The target is a carboxymuconolactone decarboxylase family protein from Burkholderiaceae. Its binding site is mostly helical and mixes many charged side chains with small nonpolar patches. The binder is a 93-residue miniprotein.

Target sequence: MEDRPIHSDGTPTRRAVLGDTYVDNALRRDDPFNRPMQQWLTEHVWGGCWASDALPRSTRSLVTLAFLIVLDRTDELRLHFRGAIRNGCSVIEIREVLMQAAGYCGAPAAVGAFKIANEVLADEIAALARDA

Starting binder: SDELASILFGGEEYEKAKEAFEEFLANFPELPDEPEEIFEKVYRAAAYLVINMGEEPSLEVFERIVRIYFKYELGFNDEEVDELVEIVREYVQ

Here is the predicted structure of the unmutated complex.
């Protein structure tokens, strides 16, 4: 067993990926029905998958986007587009994942993901033009 | 700029929508950005869709970007975002 924890406190990693503001607001609304799933996600997804530094978090964001595109998980895709920017992915790196998806998953999935990216990352895309 | 402000709304509606943000965000003083800054980010994103993606200029485009930004960047839930959208509608109408 190398150094991969199966169950650790994933809260710091969740904040690093999704942002302190996002997490603070999610925690403010904690309720008894949803609490066990949120605890499970914090432990296993954030504390198990994301916490390992064997891949940089920016790389993990790009991998996560690819999964969400294939699964057509639109709400999660929106969330992780924001997380990818926070983790240091460039808009161009994100575009390359979308282009890769067109080749491996088909144009309709990639076009749908492009539409979402334009909505979620509009300010960052526009800023590229201003800074060039 | 003044040109940007007129992309979705007339100048009076732009200022009213900004006031709606100020009213709603007063309930959330712990946010890292001022209400005006949050408003301007959302407005620029909506304007991008109109200018560059062919969306029709409308309150509906603005409301869609409000929902996206508040849910996925700031972590608000649907009920909280519904409240903000209603305040915007009241102010802009």
């Amino acid at each position: 067993m190398e150094d991969r924890p199966i169950h650790s406190d994933g809260t710091p990693t969740r904040r690093a990926v999704l942002g302190d503001t996002y997490v603070d607001n999610a925690l403010r609304r904690d309720d008894p029905f949803n609490r066990p799933m949120q605890q499970w996600l914090t432990e296993h997804v954030w504390g198990g998958c994301w916490a390992s530094d064997a891949l940089p978090r920016s790389t993990r964001s790009l991998v996560t986007l690819a999964f969400l595109i294939v699964l057509d998980r639109t709400d999660e895709l929106r969330l992780h587009f924001r997380g990818a920017i926070r983790n240091g992915c460039s808009v161009i790196e994100i575009r390359e994942v979308l282009m890769q998806a067109a080749g491996y998953c088909g144009a309709p999935a990639a076009v749908g993901a492009f539409k979402i990216a334009n909505e979620v990352l509009a300010d960052e895309i526009a800023a590229l033009a201003r800074d060039a | 700029s003044d040109e940007l402000a007129s992309i979705l709304f007339g100048g009076e509606e732009y200022e009213k929508a900004k006031e709606a943000f100020e009213e709603f965000l007063a309930n959330f003083p712990e946010l890292p950005d001022e209400p005006e800054e949050i408003f301007e980010k959302v407005y620029r994103a909506a304007a991008y869709l109109v200018i560059n993606m062919g969306e029709e200029p409308s309150l509906e485009v603005f409301e869609r970007i409000v929902r996206i930004y508040f849910k996925y960047e700031l972590g608000f839930n649907d009920e909280e975002v519904d409240e903000l959208v209603e305040i915007v509608r009241e102010y802009v109408q």

Every structure and outcome here comes from computation, with no affinity measured. Substitutions are always in the binder, and each mutant is made from and compared with the best design so far, initially the starting binder.

## Mutant 1: R44M+Y48F

In binder helix 3, Arg44 forms a salt bridge with target Asp123, while Tyr48 hydrogen-bonds to target Asn118 and lies against Ala122, Ile125 and Ala126. R44M+Y48F scores far below the starting design. No reliable complex is modelled. Losing the charge, the hydroxyl or both could be responsible.

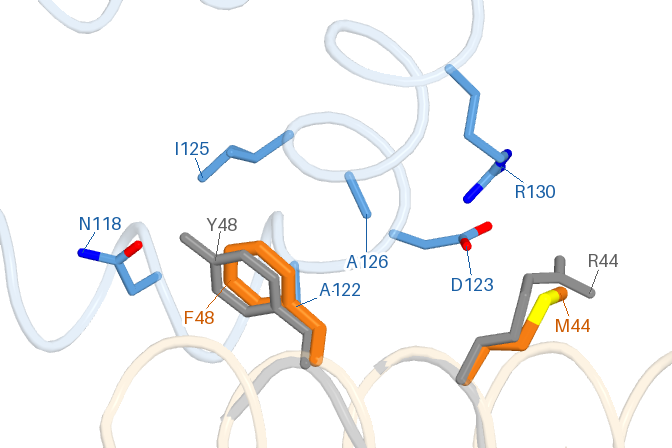
R44M+Y48F overlaid on the earlier pose near target Asn118 and Asp123, with old side chains gray, new ones orange and target residues blue. Only one of the repeated predictions is pictured each time, with dashes for its possible hydrogen bonds; only those that persist from model to model count as bonds in the text.

## Mutant 2: R44S+N77S

Serine replaces both Arg44, the partner of target Asp123, and loop residue Asn77, which touches target Arg29. This mutant is predicted to bind far worse and cannot be placed with confidence. The missing arginine, shared with the first mutant, is a plausible cause.

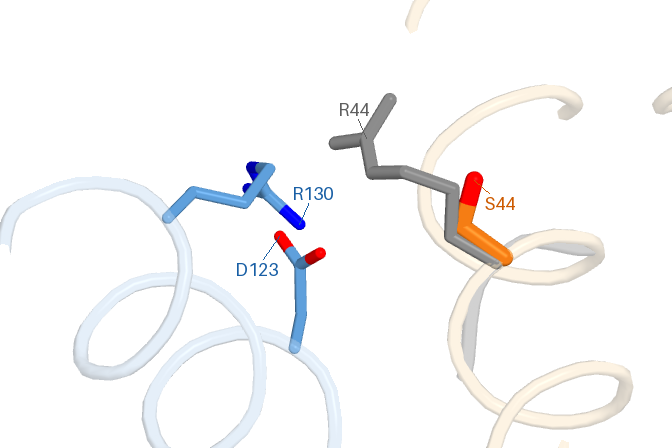
R44S overlaid on the earlier pose, beside target Asp123 and Arg130.

## Mutant 3: I68F+L74N

In binder helix 4, Ile68 rests on target Glu119 and Val120. Leu74 touches target Thr21 and makes a backbone hydrogen bond to target Asn25. The pair of substitutions comes out far behind in the prediction. Those contacts persist, and Phe68 adds target Arg78, so the contacts offer little explanation. The ring may be too bulky, or asparagine too polar.

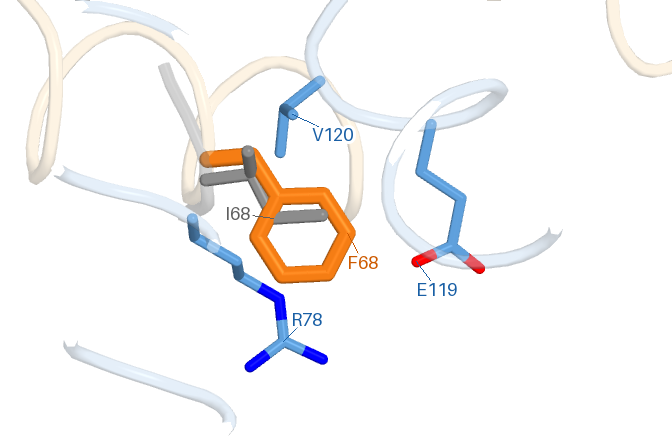
I68F among target Arg78, Glu119 and Val120.

## Mutant 4: R44K+E73Y

Binder Arg44 pairs with target Asp123, and binder Glu73 with target Arg82 and Arg86. R44K+E73Y is expected to be a much weaker binder. Lys44 hardly reaches the aspartate, and Tyr73 lies against target Arg82 with no charge to offer. Salt bridges vanish at both sites, probably explaining the loss.

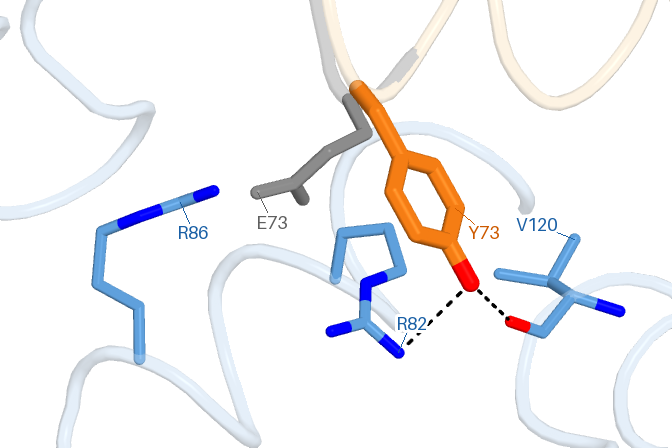
E73Y near target Arg82, Arg86 and Val120.

## Mutant 5: N77S

N77S alone shortens the loop side chain that touches target Arg29. The mutant scores about level with the starting design and is not kept. Ser77 preserves the contact, which suggests that R44S caused the drop in mutant 2.

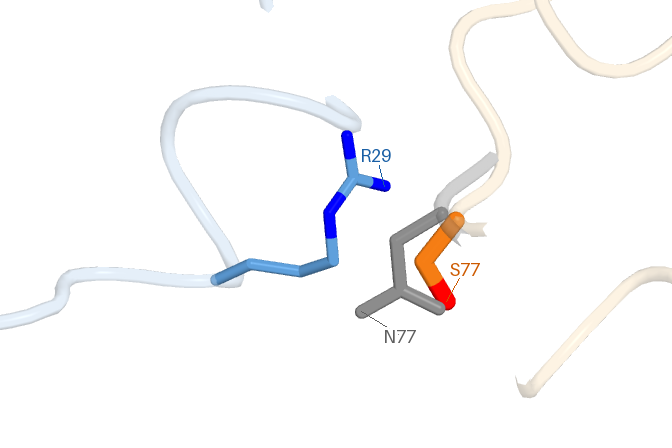
N77S beside target Arg29.

## Mutant 6: L31Y+Y72Q

Loop residue Leu31 only grazes target Thr21 and Asn25. Tyr72, in helix 4, hydrogen-bonds to target Asp75 and also covers Arg78 and Leu79. L31Y+Y72Q is predicted to bind worse. Tyr31 meets target Thr21 and hydrogen-bonds to Asn25, but Gln72 retains only target Arg78. The loss of the ring at 72 may outweigh the gain in the loop.

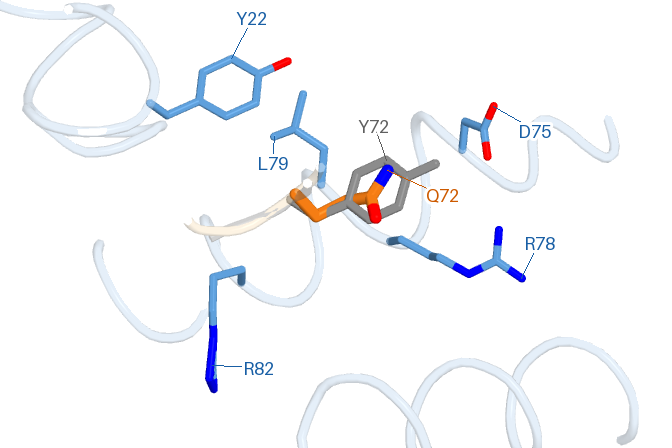
Y72Q with target Asp75, Arg78 and Leu79.

## Mutant 7: I65R

Ile65, in helix 4, sits against target Glu119. I65R scores far below the starting design. Arg65 hydrogen-bonds to that glutamate's backbone, while binder Leu49 and Arg64 lose their contacts with it. A long, charged side chain probably disturbs the packing here, despite the opposite charge nearby.

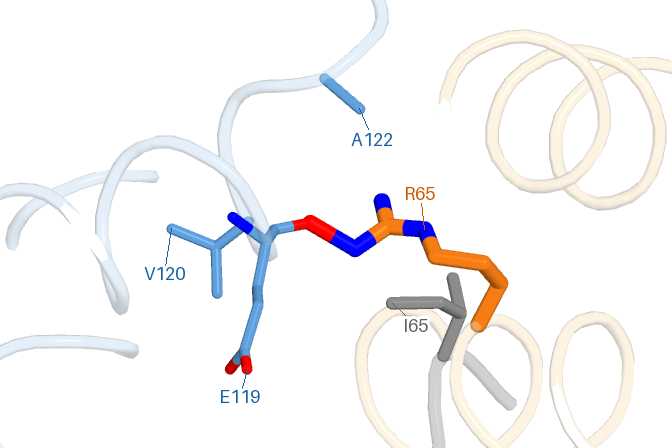
I65R near target Glu119, Val120 and Ala122.

## Mutant 8: R64N

R64N replaces the helix 4 arginine that forms a salt bridge with target Glu119. The prediction is essentially unchanged, and the starting design stays. Asn64 scarcely reaches the glutamate, and binder Tyr48 loses its hydrogen bond to target Asn118. Neither interaction seems essential, so the lost bridge alone is unlikely to explain mutant 7.

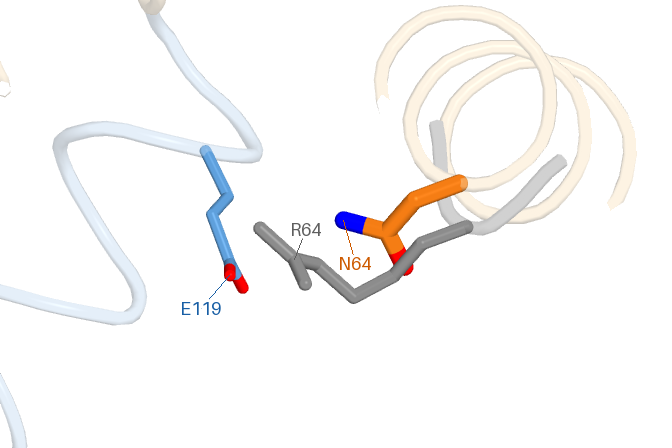
R64N beside target Glu119.

## Mutant 9: E30W

Glu30 lies in a binder loop and has no stable contact with the target. E30W comes out ahead in the prediction and becomes the best design so far. Trp30 rests against target Asn25 and Arg28. Its broad ring probably extends the interface, and removing a negative charge near target Asp24 may also help.

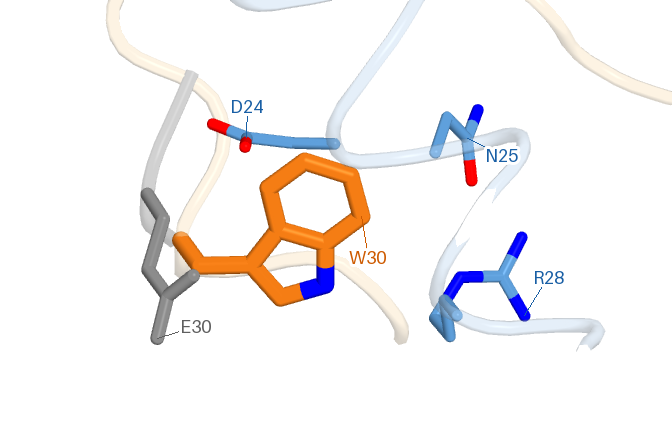
E30W with target Asp24, Asn25 and Arg28.

## Mutant 10: W30E+E34D

W30E takes the ring away from target Asn25 and Arg28, while E34D shortens a loop residue with no lasting target contact. The mutant is predicted to bind far worse, and its placement is uncertain. Undoing the previous gain probably contributes, although Asp34 may also alter the loop.

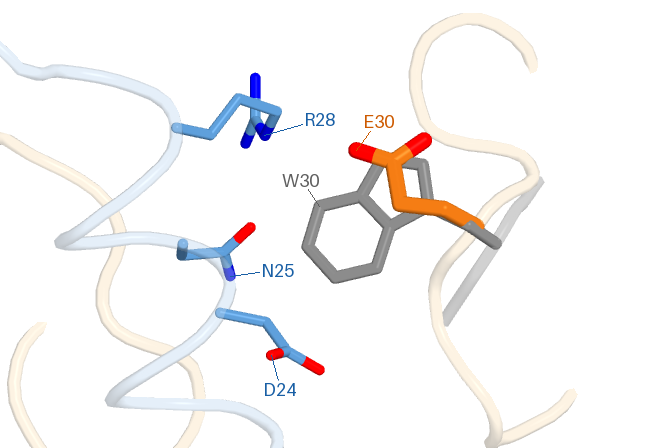
W30E with target Asp24, Asn25 and Arg28.

## Mutant 11: A45G+I51E

In helix 3, Ala45 just brushes target Ala122, and Ile51 has no regular target partner. A45G+I51E scores about the same as the best design so far and is set aside. Neither new residue makes firm contact. Binder Lys41 gains target Asp123 as binder Tyr48 loses target Ala122, and such shifts may cancel.

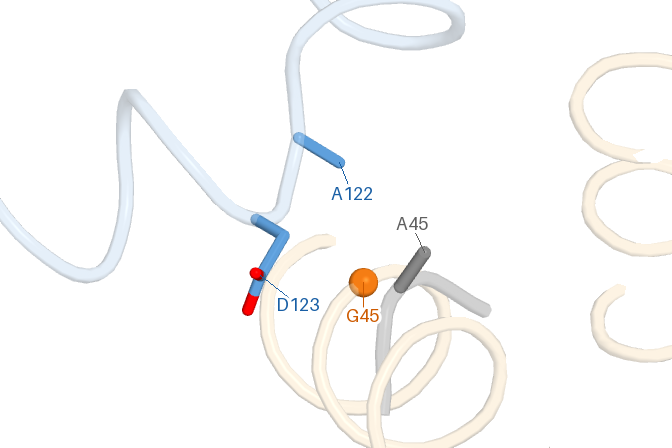
A45G near target Ala122 and Asp123.

## Mutant 12: A45G+N77S

This pair trims Ala45, close to target Ala122, and Asn77, against target Arg29. It is expected to be a stronger binder, and both substitutions are carried forward. Gly45 remains peripheral, Ser77 keeps its contact, and binder Trp30 now reaches target Asp24. Each substitution appeared earlier in a neutral mutant, so neither can take the credit, and the contacts give no clear reason.

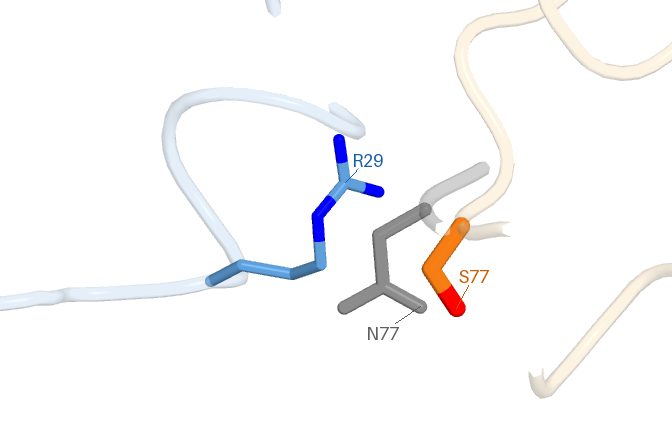
N77S next to target Arg29.

## Mutant 13: S6G

Ser6 lies in helix 1, away from the target. S6G leaves the prediction about where it was and is not kept. Gly6 likewise makes no contact, and binder Phe76 slips off target Asn25 at no apparent cost.

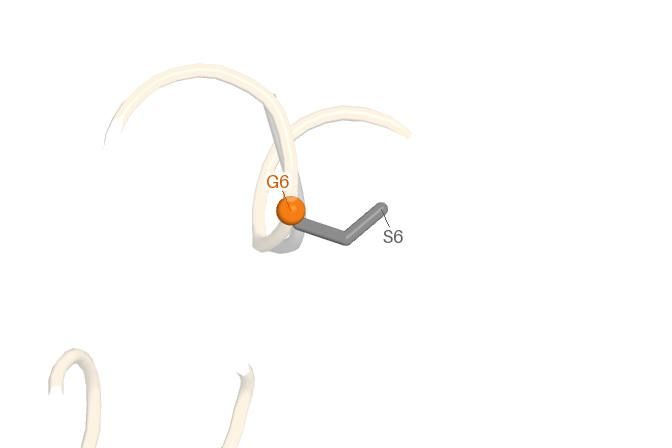
S6G, with no target residue close enough to draw.

## Mutant 14: W30D+Y48A

Trp30 lies on target Asp24 and Asn25, and Tyr48 spans target Asn118, Ala122, Ile125 and Ala126. W30D+Y48A falls far behind in the prediction. Asp30 only skims target Thr21, and Ala48 keeps just target Ala122. The lost aromatic surface is the likely cause, though the share of each ring is unknown.

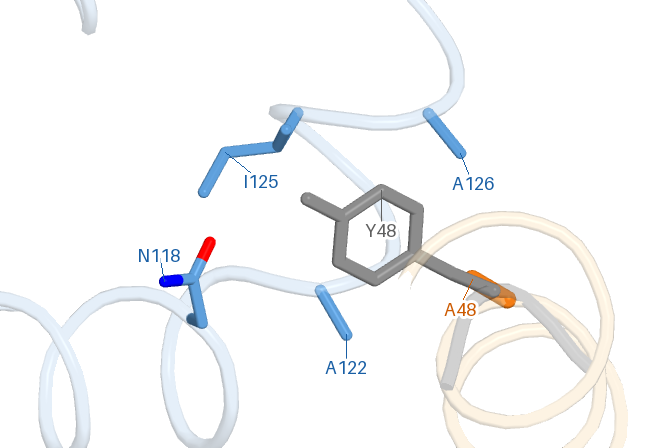
Y48A with target Asn118, Ala122, Ile125 and Ala126.

## Mutant 15: E73R+L74A

E73R reverses the charge facing target Arg82 and Arg86, and L74A shrinks the side chain on target Thr21. The mutant scores far below the best design so far, with no dependable binding geometry. Repulsion between arginines and reduced nonpolar packing could both contribute.

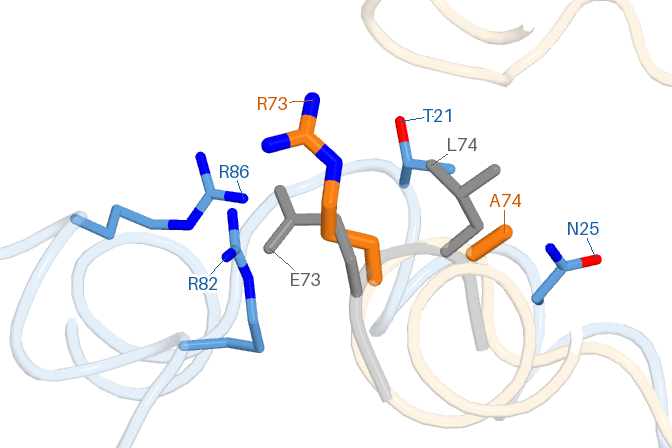
E73R+L74A overlaid on the earlier pose, with target Thr21, Asn25, Arg82 and Arg86.

## Mutant 16: L74Q

Leu74 touches target Thr21 and has a backbone hydrogen bond to target Asn25. L74Q alone is predicted to bind far worse. Gln74 keeps both interactions, but binder Trp30 leaves target Asp24 and Asn25. A sizeable nonpolar side chain may organize this region, which would also fit the asparagine and alanine mutants.

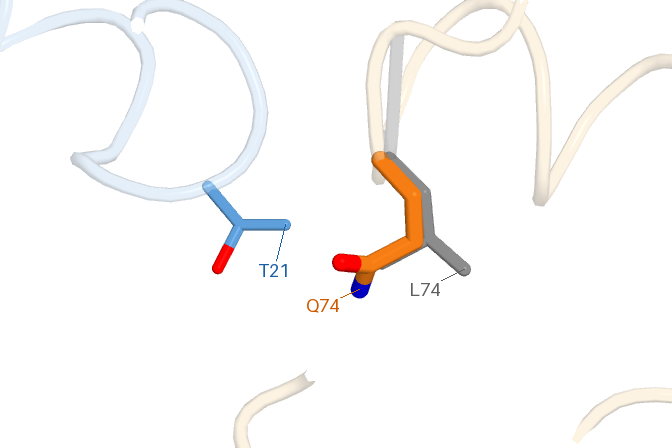
L74Q beside target Thr21.

## Mutant 17: W30T+M53H

Trp30 contacts target Asp24 and Asn25, while Met53, in helix 3, contacts target Asn118. W30T+M53H comes out about even and is not adopted. Thr30 hydrogen-bonds to target Asp24 and makes a backbone hydrogen bond to target Thr21, and His53 keeps methionine's partner. Polar bonds may therefore stand in for ring packing at position 30.

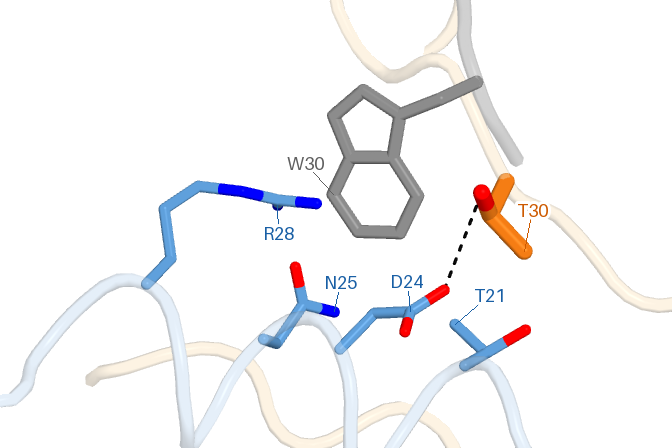
W30T with target Thr21, Asp24, Asn25 and Arg28.

## Mutant 18: P32A+V88I

Loop residue Pro32 now only grazes target Thr21, and Val88, in helix 5, has no stable target contact. P32A+V88I scores above the best design so far and replaces it. Neither new residue holds a contact with the target, so any benefit is presumably indirect, perhaps through loop shape or internal packing.

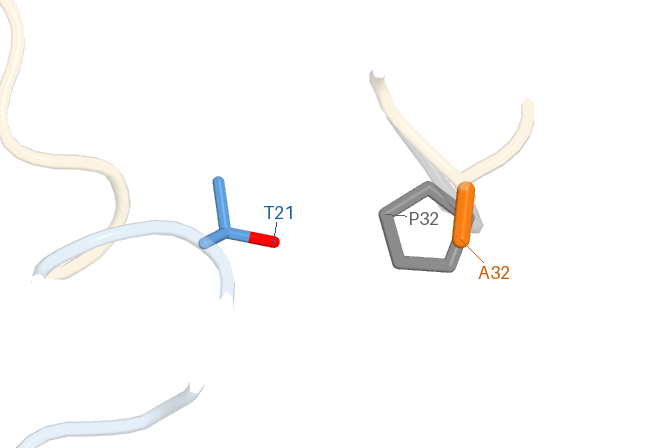
P32A near target Thr21.

## Mutant 19: Y72V+E73M

Tyr72 engages target Asp75, Arg78 and Leu79, while Glu73 bridges target Arg82 and Arg86. Y72V+E73M is expected to be a weaker binder and is not kept. Val72 touches target Arg78, Leu79 and Arg82, and Met73 also meets that last arginine, but the hydrogen bond and salt bridges are gone. Nonpolar contact alone seems a poor match for this charged patch.

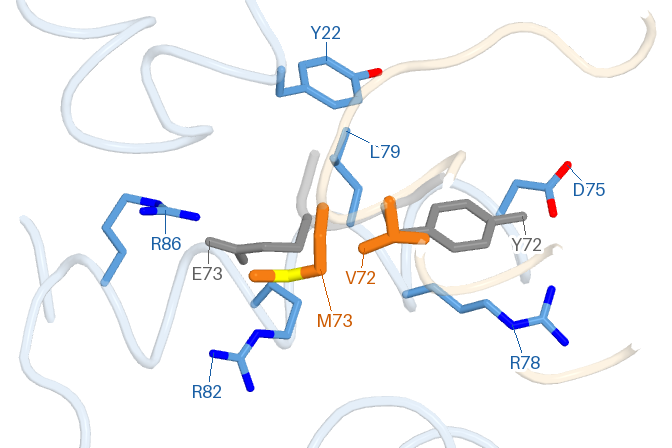
Y72V+E73M with target Asp75, Arg78, Leu79, Arg82 and Arg86.

## The final design

The overall best carries E30W+P32A+A45G+N77S+V88I. It is predicted to bind far better than the starting design, and its interface is modelled with confidence.

Final binder: SDELASILFGGEEYEKAKEAFEEFLANFPWLADEPEEIFEKVYRGAAYLVINMGEEPSLEVFERIVRIYFKYELGFSDEEVDELVEIIREYVQ

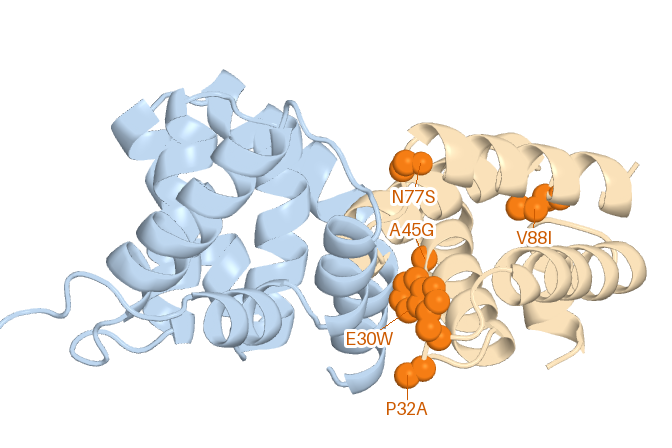
The final complex, with the target pale blue, the binder pale orange and side chains that differ from the start as orange spheres.

## What the target wants

The predictions favor an interface carried by binder helices 3 and 4, with charges complementary to the target's. They favor arginine at 44 to reach target Asp123, and glutamate at 73 to face target Arg82 and Arg86. Tyrosine suits position 48, across target Ala122, Ile125 and Ala126, and position 72, beside target Asp75, Arg78 and Leu79. Binder Ile65, Ile68 and Leu74 supply aliphatic packing. Much of this evidence comes from paired substitutions, but two things to avoid are shown singly: arginine at 65 and glutamine at 74.

The predicted gains come from outside that core. Binder position 30 favors tryptophan over an acidic residue near target Asp24, and threonine may also serve. Gly45 with Ser77, and Ala32 with Ile88, are favored as pairs for reasons the contacts leave open, while the salt bridge from binder Arg64 appears dispensable. Overall, the predictions favor preserving the central charges, rings and aliphatic side chains while adding contact from the neighboring loop.